# Substitutions in a nanobody against a LAGLIDADG homing endonuclease

The target is a bacterial homing endonuclease LAGLIDADG domain-containing protein.

Target sequence: MLLGILIGEGSFGGDGRQPQITLRMHTRHQRLFERLLELVPGSKLYGPYDHGGRRYFQWMARGQVLRDTLLPMLDALPLEDTDEYVYERYQEMKLRYKL

Starting nanobody, numbered sequentially along its chain: QVQLQESGGGLVQPGGSLRLSCAASGRTSGTLGMSWFRQAPGKEREFVAVALVIGGLTFYADSVQGRFTVSRDDAKNTVYLQMNSLKPEDTAVYYCAIKIRRTEYEIRRYWGQGTQVTVSS

Predicted complex (target, then binder):
Amino acid sequence: MLLGILIGEGSFGGDGRQPQITLRMHTRHQRLFERLLELVPGSKLYGPYDHGGRRYFQWMARGQVLRDTLLPMLDALPLEDTDEYVYERYQEMKLRYKL
Amino acid sequence: QVQLQESGGGLVQPGGSLRLSCAASGRTSGTLGMSWFRQAPGKEREFVAVALVIGGLTFYADSVQGRFTVSRDDAKNTVYLQMNSLKPEDTAVYYCAIKIRRTEYEIRRYWGQGTQVTVSS
């Protein structure tokens, strides 16, 4: 459930210098973000932000927590069998940032 | 290099239970997780459940959430699938898979031979 939401709604990329995985959702989903923080110890939650009347949180995994905690989870998941497009984006991020 | 052996399949009535096992042997260092897939006649193989090494985490396909439980015995390199409240649509060959990191950049997946589960009155 939680990881499925991250795969479907999250962003696999980076800021041009460092790889990162982010999720942005309305602040009404606060319980989901609390569960993400528990799932990925060391990840960060930012916000609330207000942009154009939308209030959202941004969850982020980068640096050591991305490499040591989240990537092993994603590598173990059968992304290649469940979402080929997301799998390609994930593999591209890994190649670009040498992960 | 790595061999997987599933067991525990069989015939069961709707509402019944089965427990599948899959033991991994051979060169298993670097295991990332072990998973179950299934393939019904005329359909593509589909994901069922995965047990990760990191964090002891488990994830399920929506169709089995709440009815199936995956677990792993690290010492035995064995993954289990407890299947409860079985339905005819759960009828399939169930396959075990293991993902192993061989190098920083190389992950390999190995498959078992499958075990038949039939849910029929």
């Amino acid at each position: 459930m939680l990881l499925g939401i991250l795969i479907g709604e999250g962003s696999f990329g980076g800021d041009g210098r460092q790889p990162q995985i982010t999720l942005r959702m309305h602040t009404r989903h606060q319980r989901l973000f609390e569960r993400l923080l528990e799932l990925v110890p060391g990840s960060k939650l930012y916000g609330p932000y207000d942009h154009g009347g939308r209030r959202y949180f941004q969850w982020m995994a980068r640096g050591q927590v991305l490499r040591d905690t989240l990537l092993p989870m994603l590598d173990a998941l059968p992304l290649e069998d469940t979402d080929e497009y997301v799998y390609e984006r994930y593999q591209e991020m890994k190649l670009r940032y040498k992960l | 290099q790595v061999q997987l052996q599933e067991s525990g399949g069989g015939l069961v009535q709707p509402g019944g239970s089965l427990r599948l096992s899959c033991a991994a042997s051979g060169r298993t260092s670097g295991t990332l997780g072990m998973s179950w897939f299934r393939q019904a006649p005329g359909k593509e193989r589909e994901f069922v459940a995965v047990a990760l090494v990191i964090g002891g985490l488990t994830f399920y396909a929506d169709s089995v959430q709440g009815r199936f439980t995956v677990s792993r015995d690290d010492a035995k390199n064995t993954v289990y699938l407890q299947m409860n409240s079985l339905k005819p649509e759960d009828t399939a060959v169930y396959y075990c898979a293991i993902k192993i990191r061989r190098t920083e950049y190389e992950i390999r997946r190995y498959w078992g031979q499958g075990t038949q589960v039939t849910v029929s009155s």

All structures and effects on binding here are computed predictions, not measurements.

## L32W and I107R

Is the interaction with the target likely to be reinforced by L32W with I107R?

Result: No, it is likely to be severely undermined. In the starting binder, Leu32 in CDR1 rests against target Asp75 and Ala76, and Ile107 in CDR3 also touches Asp75. The mutant cannot be placed reliably on the target. Tryptophan may be too bulky, but the two effects are not separated here. The starting sequence remains the working design.

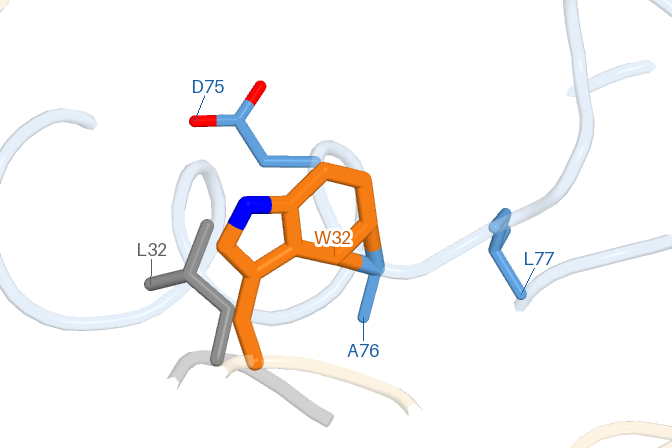
L32W beside target Asp75, Ala76 and Leu77, with the old side chain gray, the new one orange and target residues blue. Throughout, dashed lines are the polar contacts of just the one model drawn; the text follows the consensus of the predictions, so the two can differ.

## L57I and K99S

Would you expect L57I with K99S to loosen the binder's hold?

Result: Yes, the predicted hold loosens greatly, leaving no dependable pose. Binder Leu57 in CDR2 lies against target Leu39 and Met73. Binder Lys99 in CDR3 touches target Ala76, hydrogen-bonds to the Asp75 and Leu77 backbone, and forms a salt bridge with Glu80. Serine, short and uncharged, probably cannot replace it.

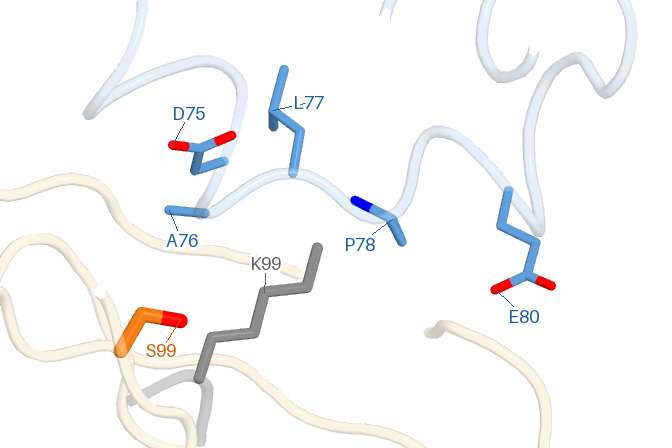
K99S beside target Asp75, Leu77 and Glu80.

## L57K and I107G

Weaker or stronger: the binder with L57K and I107G?

Result: Much weaker in the prediction, with no settled placement. Lysine brings a charge toward the target's nonpolar Leu39 and Met73, while glycine removes the side chain that meets target Asp75. Either could be costly.

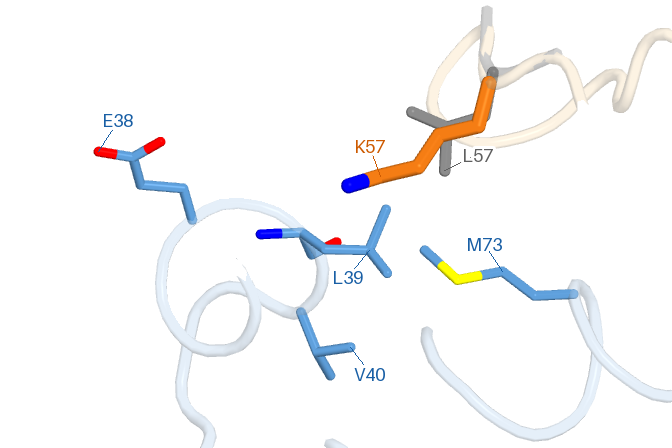
L57K, overlaid on the working design's pose, near target Leu39 and Met73.

## L57M and K99V

Where does the mutant with L57M and K99V stand relative to the working design?

Result: Far behind in predicted binding, and its pose is uncertain. Methionine keeps binder position 57 hydrophobic, but valine can supply neither the salt bridge nor the hydrogen bonds of the Lys99 side chain, making it the likelier cause.

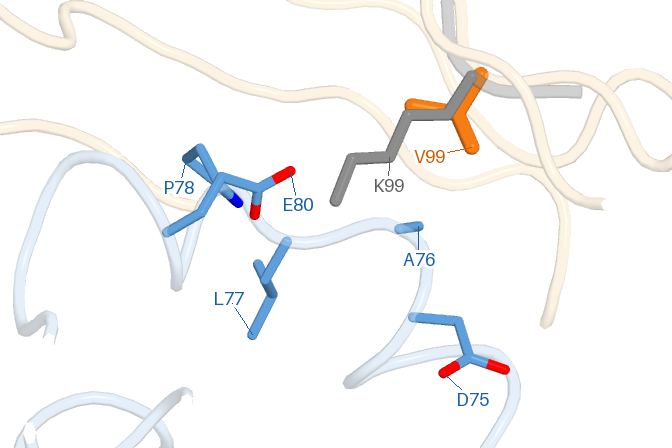
K99V, overlaid on the working design's pose, near target Asp75, Leu77 and Glu80.

## E104Y

Can the E104Y mutant out-bind the working design?

Result: No, the prediction is roughly a tie. Binder Glu104 in CDR3 has no persistent partner, whereas tyrosine reaches target Leu99. The added contact brings no evident benefit, and the substitution is not kept.

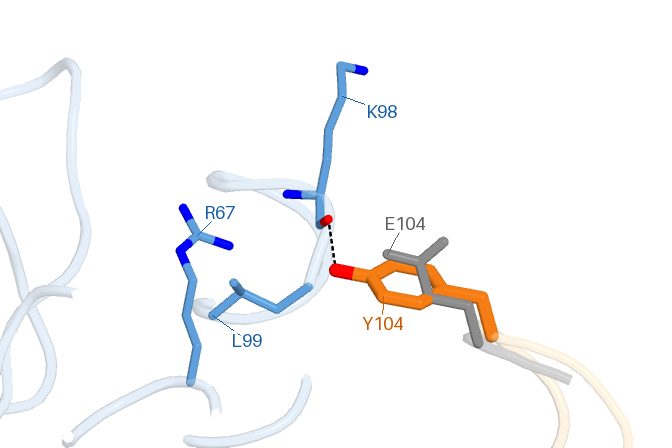
E104Y beside target Arg67, Lys98 and Leu99.

## I107R

Is I107R alone likely to reinforce the interaction?

Result: No, it likely leaves it about as it is. Arginine still touches target Asp75, adding a salt bridge to it and a hydrogen bond to the target's Leu99 backbone. These gains may be offset by the nearby positive charge of target Lys94 and by binder Phe47 losing contact with target Thr82. The working design is unchanged, and L32W now looks the likelier culprit in the first mutant.

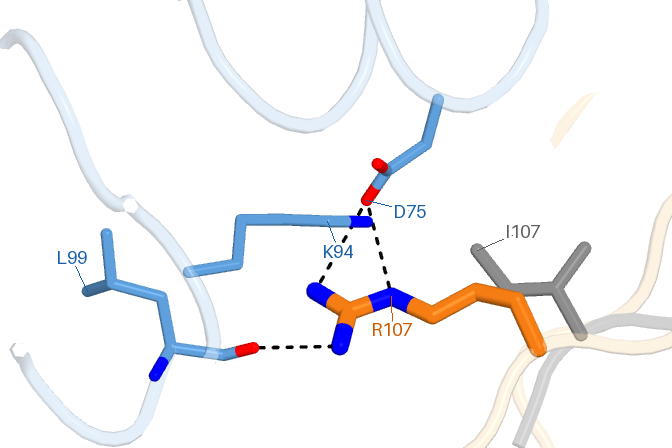
I107R beside target Asp75, Lys94 and Leu99.

## I54F and R109E

Would you expect I54F with R109E to loosen the hold on the target?

Result: Yes, the modelled hold loosens sharply, and no reliable complex emerges. Binder Arg109 in CDR3 forms salt bridges with target Glu80 and Asp81, so glutamate probably turns attraction into repulsion. Phenylalanine may also crowd target Thr69, Pro72 and Met73, where Ile54 of CDR2 sits.

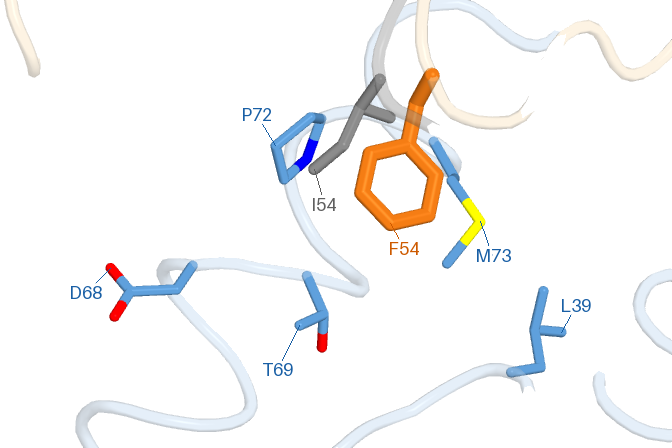
I54F beside target Thr69, Pro72 and Met73.

## F59Y and Y105R

Weaker or stronger: the binder with F59Y and Y105R?

Result: Stronger, as predicted here, and both substitutions enter the working design. In CDR2, Tyr59 preserves the ring's contacts with target Leu3 and Leu77 and adds Met1. In CDR3, position 105 trades target Leu99 for Lys98, perhaps using arginine's long hydrocarbon stem. Neither substitution can be credited alone.

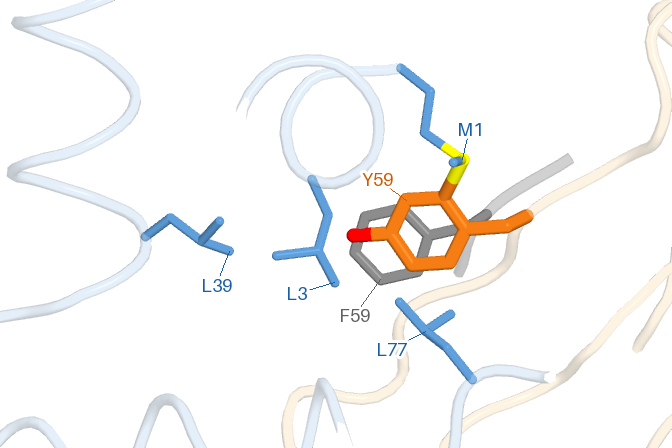
F59Y beside target Met1, Leu3 and Leu77.

## L32S and R109S

Where does the mutant with L32S and R109S stand against the working design?

Result: Far behind in computed binding, without a trustworthy pose. Serine offers less surface than binder Leu32 to target Asp75 and Ala76. It also lacks the reach and charge with which binder Arg109 touches target Glu80 and pairs with Asp81. Both losses may matter.

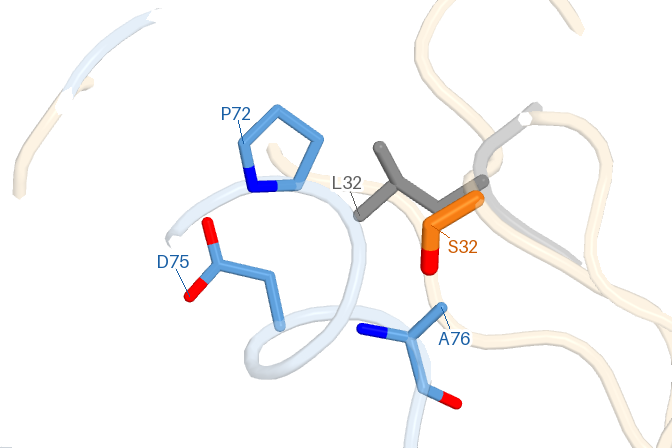
L32S, overlaid on the working design's pose, near target Pro72, Asp75 and Ala76.

## S29D and K99R

Can the mutant with S29D and K99R out-bind the working design?

Result: No, it is predicted to fall short. Position 29 in CDR1 makes no lasting contact before or after. Binder Arg99 retains target Ala76 and the Glu80 salt bridge but loses the backbone hydrogen bonds, and binder Arg109 no longer rests on Glu80. Positive charge alone seems insufficient at position 99.

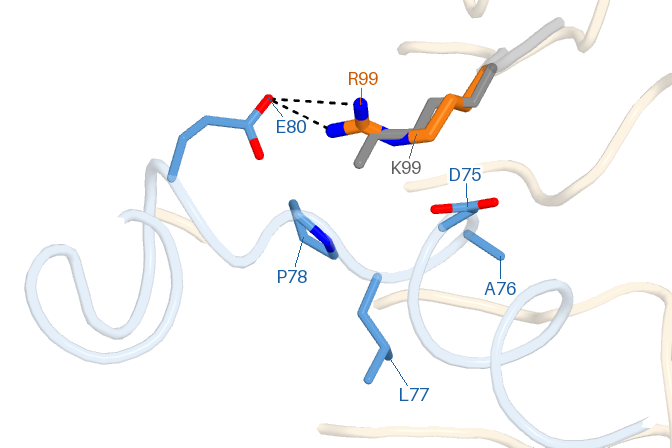
K99R beside target Asp75, Leu77 and Glu80.

## L32F

Is the interaction likely to be reinforced by L32F?

Result: No, it is likely undermined. Phenylalanine meets target Asp75 and Ala76 just as leucine does, so the contacts do not explain the loss. A rigid ring may fit less comfortably against this helix.

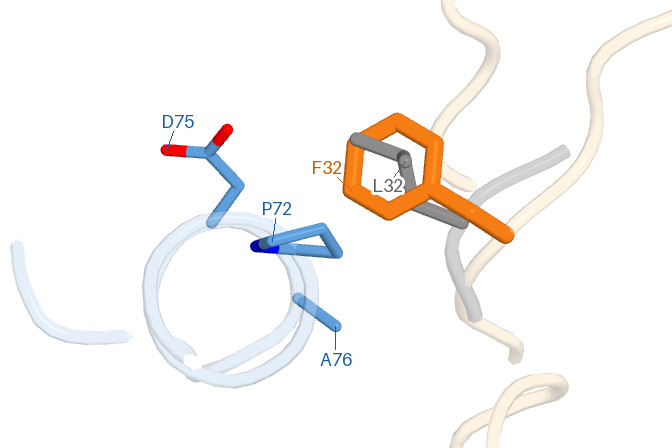
L32F beside target Pro72, Asp75 and Ala76.

## L52F and Y59E

Would you expect L52F with Y59E to loosen the binder's hold?

Result: Yes, it is expected to loosen. In CDR2, Phe52 keeps leucine's contacts with target Met73, Ala76 and Leu77 and adds Leu3. Binder Glu59 still touches target Met1 and Leu3 and gains hydrogen bonds to the Leu2 and Leu3 backbone, but loses Leu77. Putting a charge on this hydrophobic patch may cost more than the bonds repay, or the new ring may crowd it.

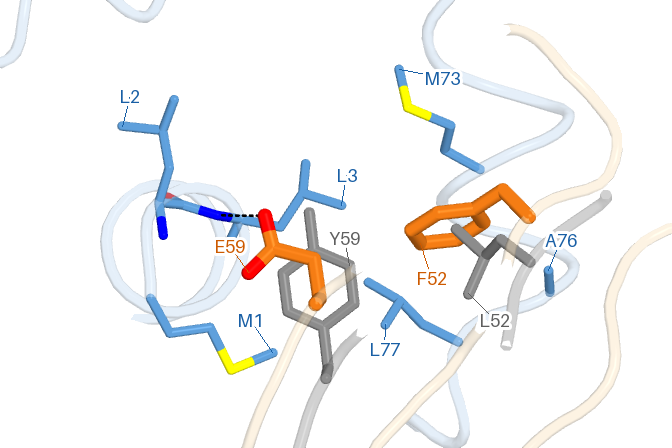
Y59E and L52F beside target Met1, Leu2, Leu3, Met73 and Leu77.

## L32F and R101Q

Weaker or stronger: the binder with L32F and R101Q?

Result: Much weaker, by prediction. Binder Phe32 again touches target Asp75 and Ala76, while Gln101 in CDR3 gives up arginine's salt bridge to Asp75 and finds no steady partner. The drop exceeds that of L32F alone, suggesting that this bridge matters here.

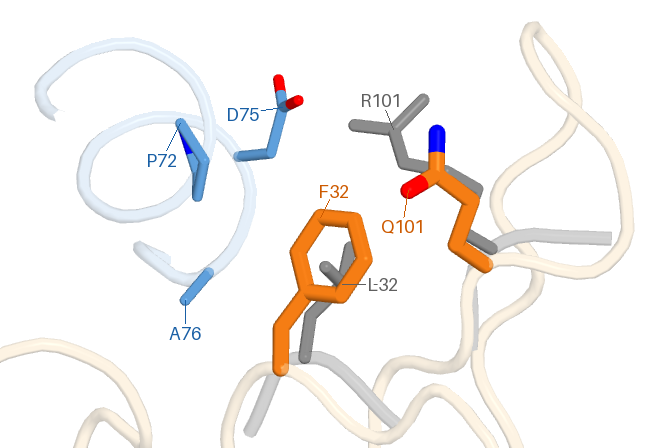
L32F and R101Q beside target Pro72, Asp75 and Ala76.

## L32K and R105M

Where do L32K and R105M place the binder relative to the working design?

Result: Far behind in predicted binding, with its placement unresolved. Binder Leu32 lies against target Asp75 and Ala76, and binder Arg105 against target Lys98. Lysine might seem a natural partner for Asp75, but position 32 appears to need leucine's nonpolar shape. Methionine's share of the loss is unknown.

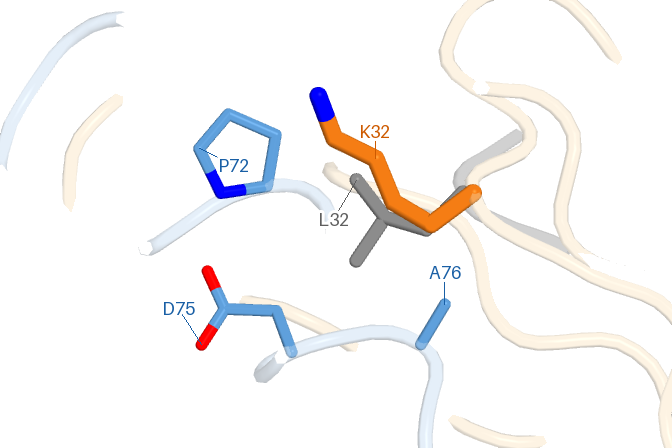
L32K beside target Pro72, Asp75 and Ala76.

## L57I

Can the L57I mutant out-bind the working design?

Result: No, the two are predicted to be about level, so binder Leu57 stays. Isoleucine keeps the contacts with target Leu39 and Met73 and adds Leu3. This tolerance points to K99S as the main problem in their earlier pairing, although the background has since changed.

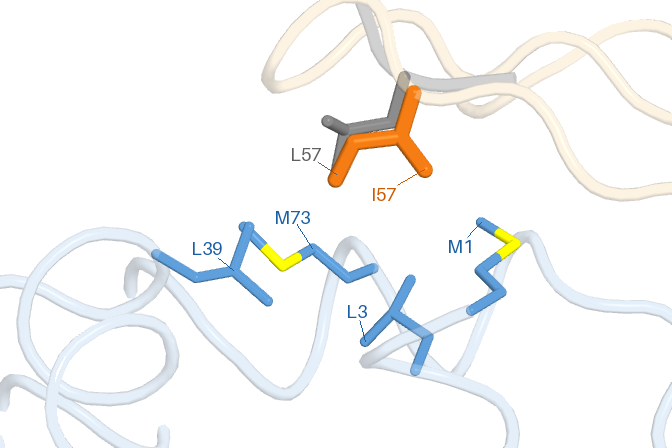
L57I beside target Leu3, Leu39 and Met73.

## K99R and R105Y

Are K99R and R105Y likely to reinforce the interaction?

Result: No, they likely undermine it. Binder Arg99 again keeps the salt bridge to target Glu80 but misses the Asp75 and Leu77 backbone, perhaps because its broad tip fits differently from lysine's. Binder Tyr105 also loses arginine's contact with target Lys98 and gains none.

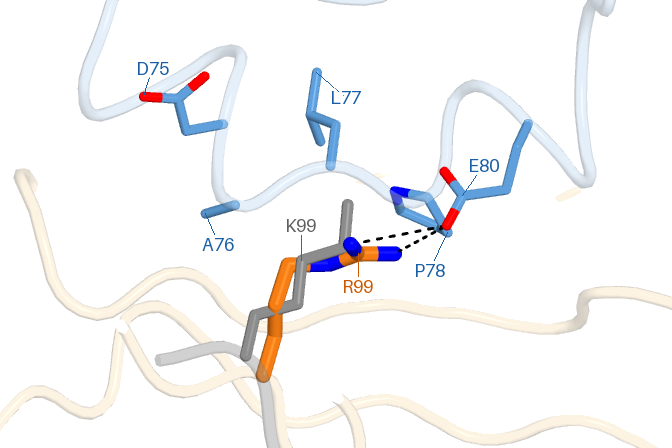
K99R beside target Asp75, Ala76, Leu77 and Glu80.

## I107R alongside Tyr59 and Arg105

Would you expect I107R to loosen the present working design's hold?

Result: No, it tightens the predicted hold and is carried forward. As before, arginine adds a salt bridge to target Asp75 and a hydrogen bond to the Leu99 backbone, while lying near Lys94. This time binder Arg105 also gains contact with target Leu99, and binder Leu32 shifts from target Asp75 to Pro72. The earlier tie suggests that the benefit depends on binder Arg105, Tyr59 or both.

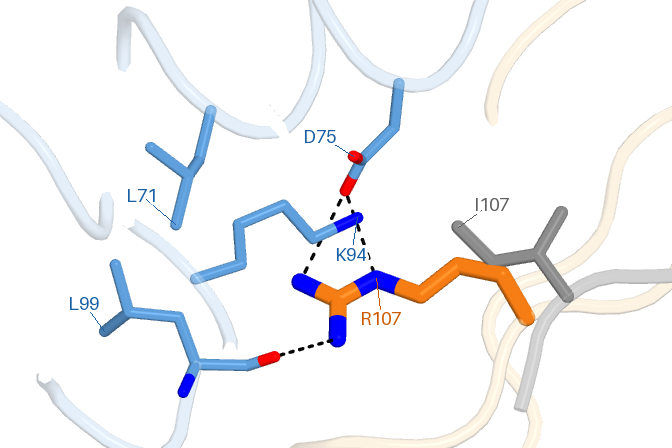
I107R beside target Leu71, Asp75, Lys94 and Leu99.

## G30N and L52I

Weaker or stronger: the binder with G30N and L52I?

Result: Stronger in the prediction, and both are kept. Position 30 in CDR1 has no stable contact either way. Binder Ile52 meets target Met73, Ala76 and Leu77 as leucine does, while binder Ile54 picks up target Thr69. The loops may settle more favorably, but the contacts do not reveal which substitution is responsible.

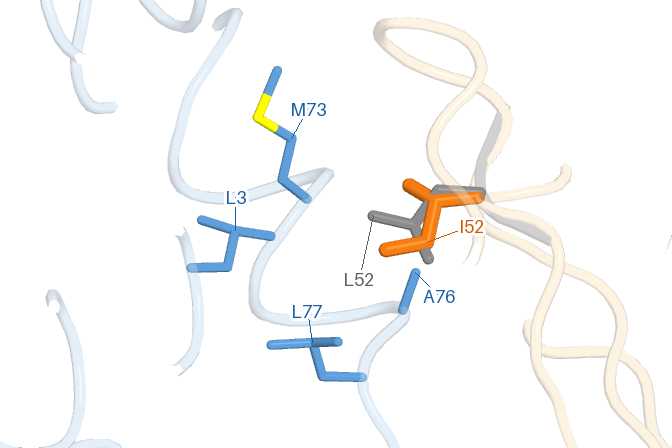
L52I beside target Met73, Ala76 and Leu77.

## G30N, L52I, F59Y, Y105R and I107R together

The best design overall carries these five substitutions. It is predicted to bind far better than the starting nanobody, and its interface is modelled with confidence.

Final sequence: QVQLQESGGGLVQPGGSLRLSCAASGRTSNTLGMSWFRQAPGKEREFVAVAIVIGGLTYYADSVQGRFTVSRDDAKNTVYLQMNSLKPEDTAVYYCAIKIRRTERERRRYWGQGTQVTVSS

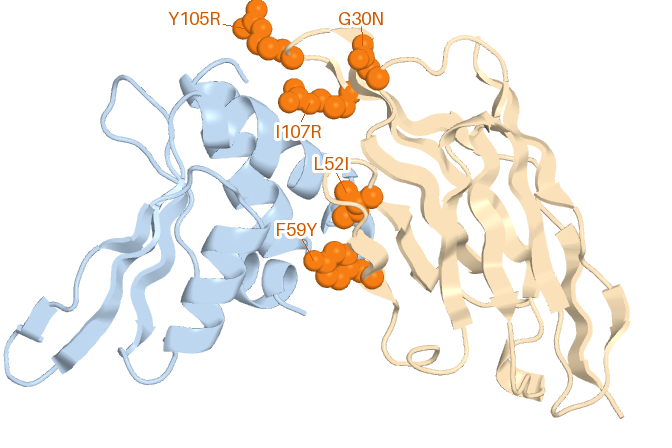
The whole final complex, with the target pale blue, the binder pale orange and side chains that differ from the start as orange spheres.

The predictions favor positive side chains facing the target's Asp75, Glu80 and Asp81. Binder position 99 is best served by lysine, which joins a salt bridge to backbone hydrogen bonds. Arginine suits position 109, and also 107 when Tyr59 and Arg105 are present. Binder Arg101 appears valuable before Arg107 arrives, though it makes no steady contact in the final complex.

They also favor medium-sized aliphatic side chains against the target's Leu39 and its stretch from Thr69 to Leu77: leucine at binder position 32, isoleucine at 52 (tested only with Asn30) and 54, and either at 57. An aromatic residue at 59 covers target Leu77, while framework Phe37 and Phe47, never varied, cover target Pro78, Asp81 and Thr82.

The predictions argue against replacing binder Lys99 or Leu32, even with similar residues. On the less direct evidence of paired substitutions, they also discourage charges at binder positions 57 and 59, rings at 52 and 54, and loss of the positive charge at 109.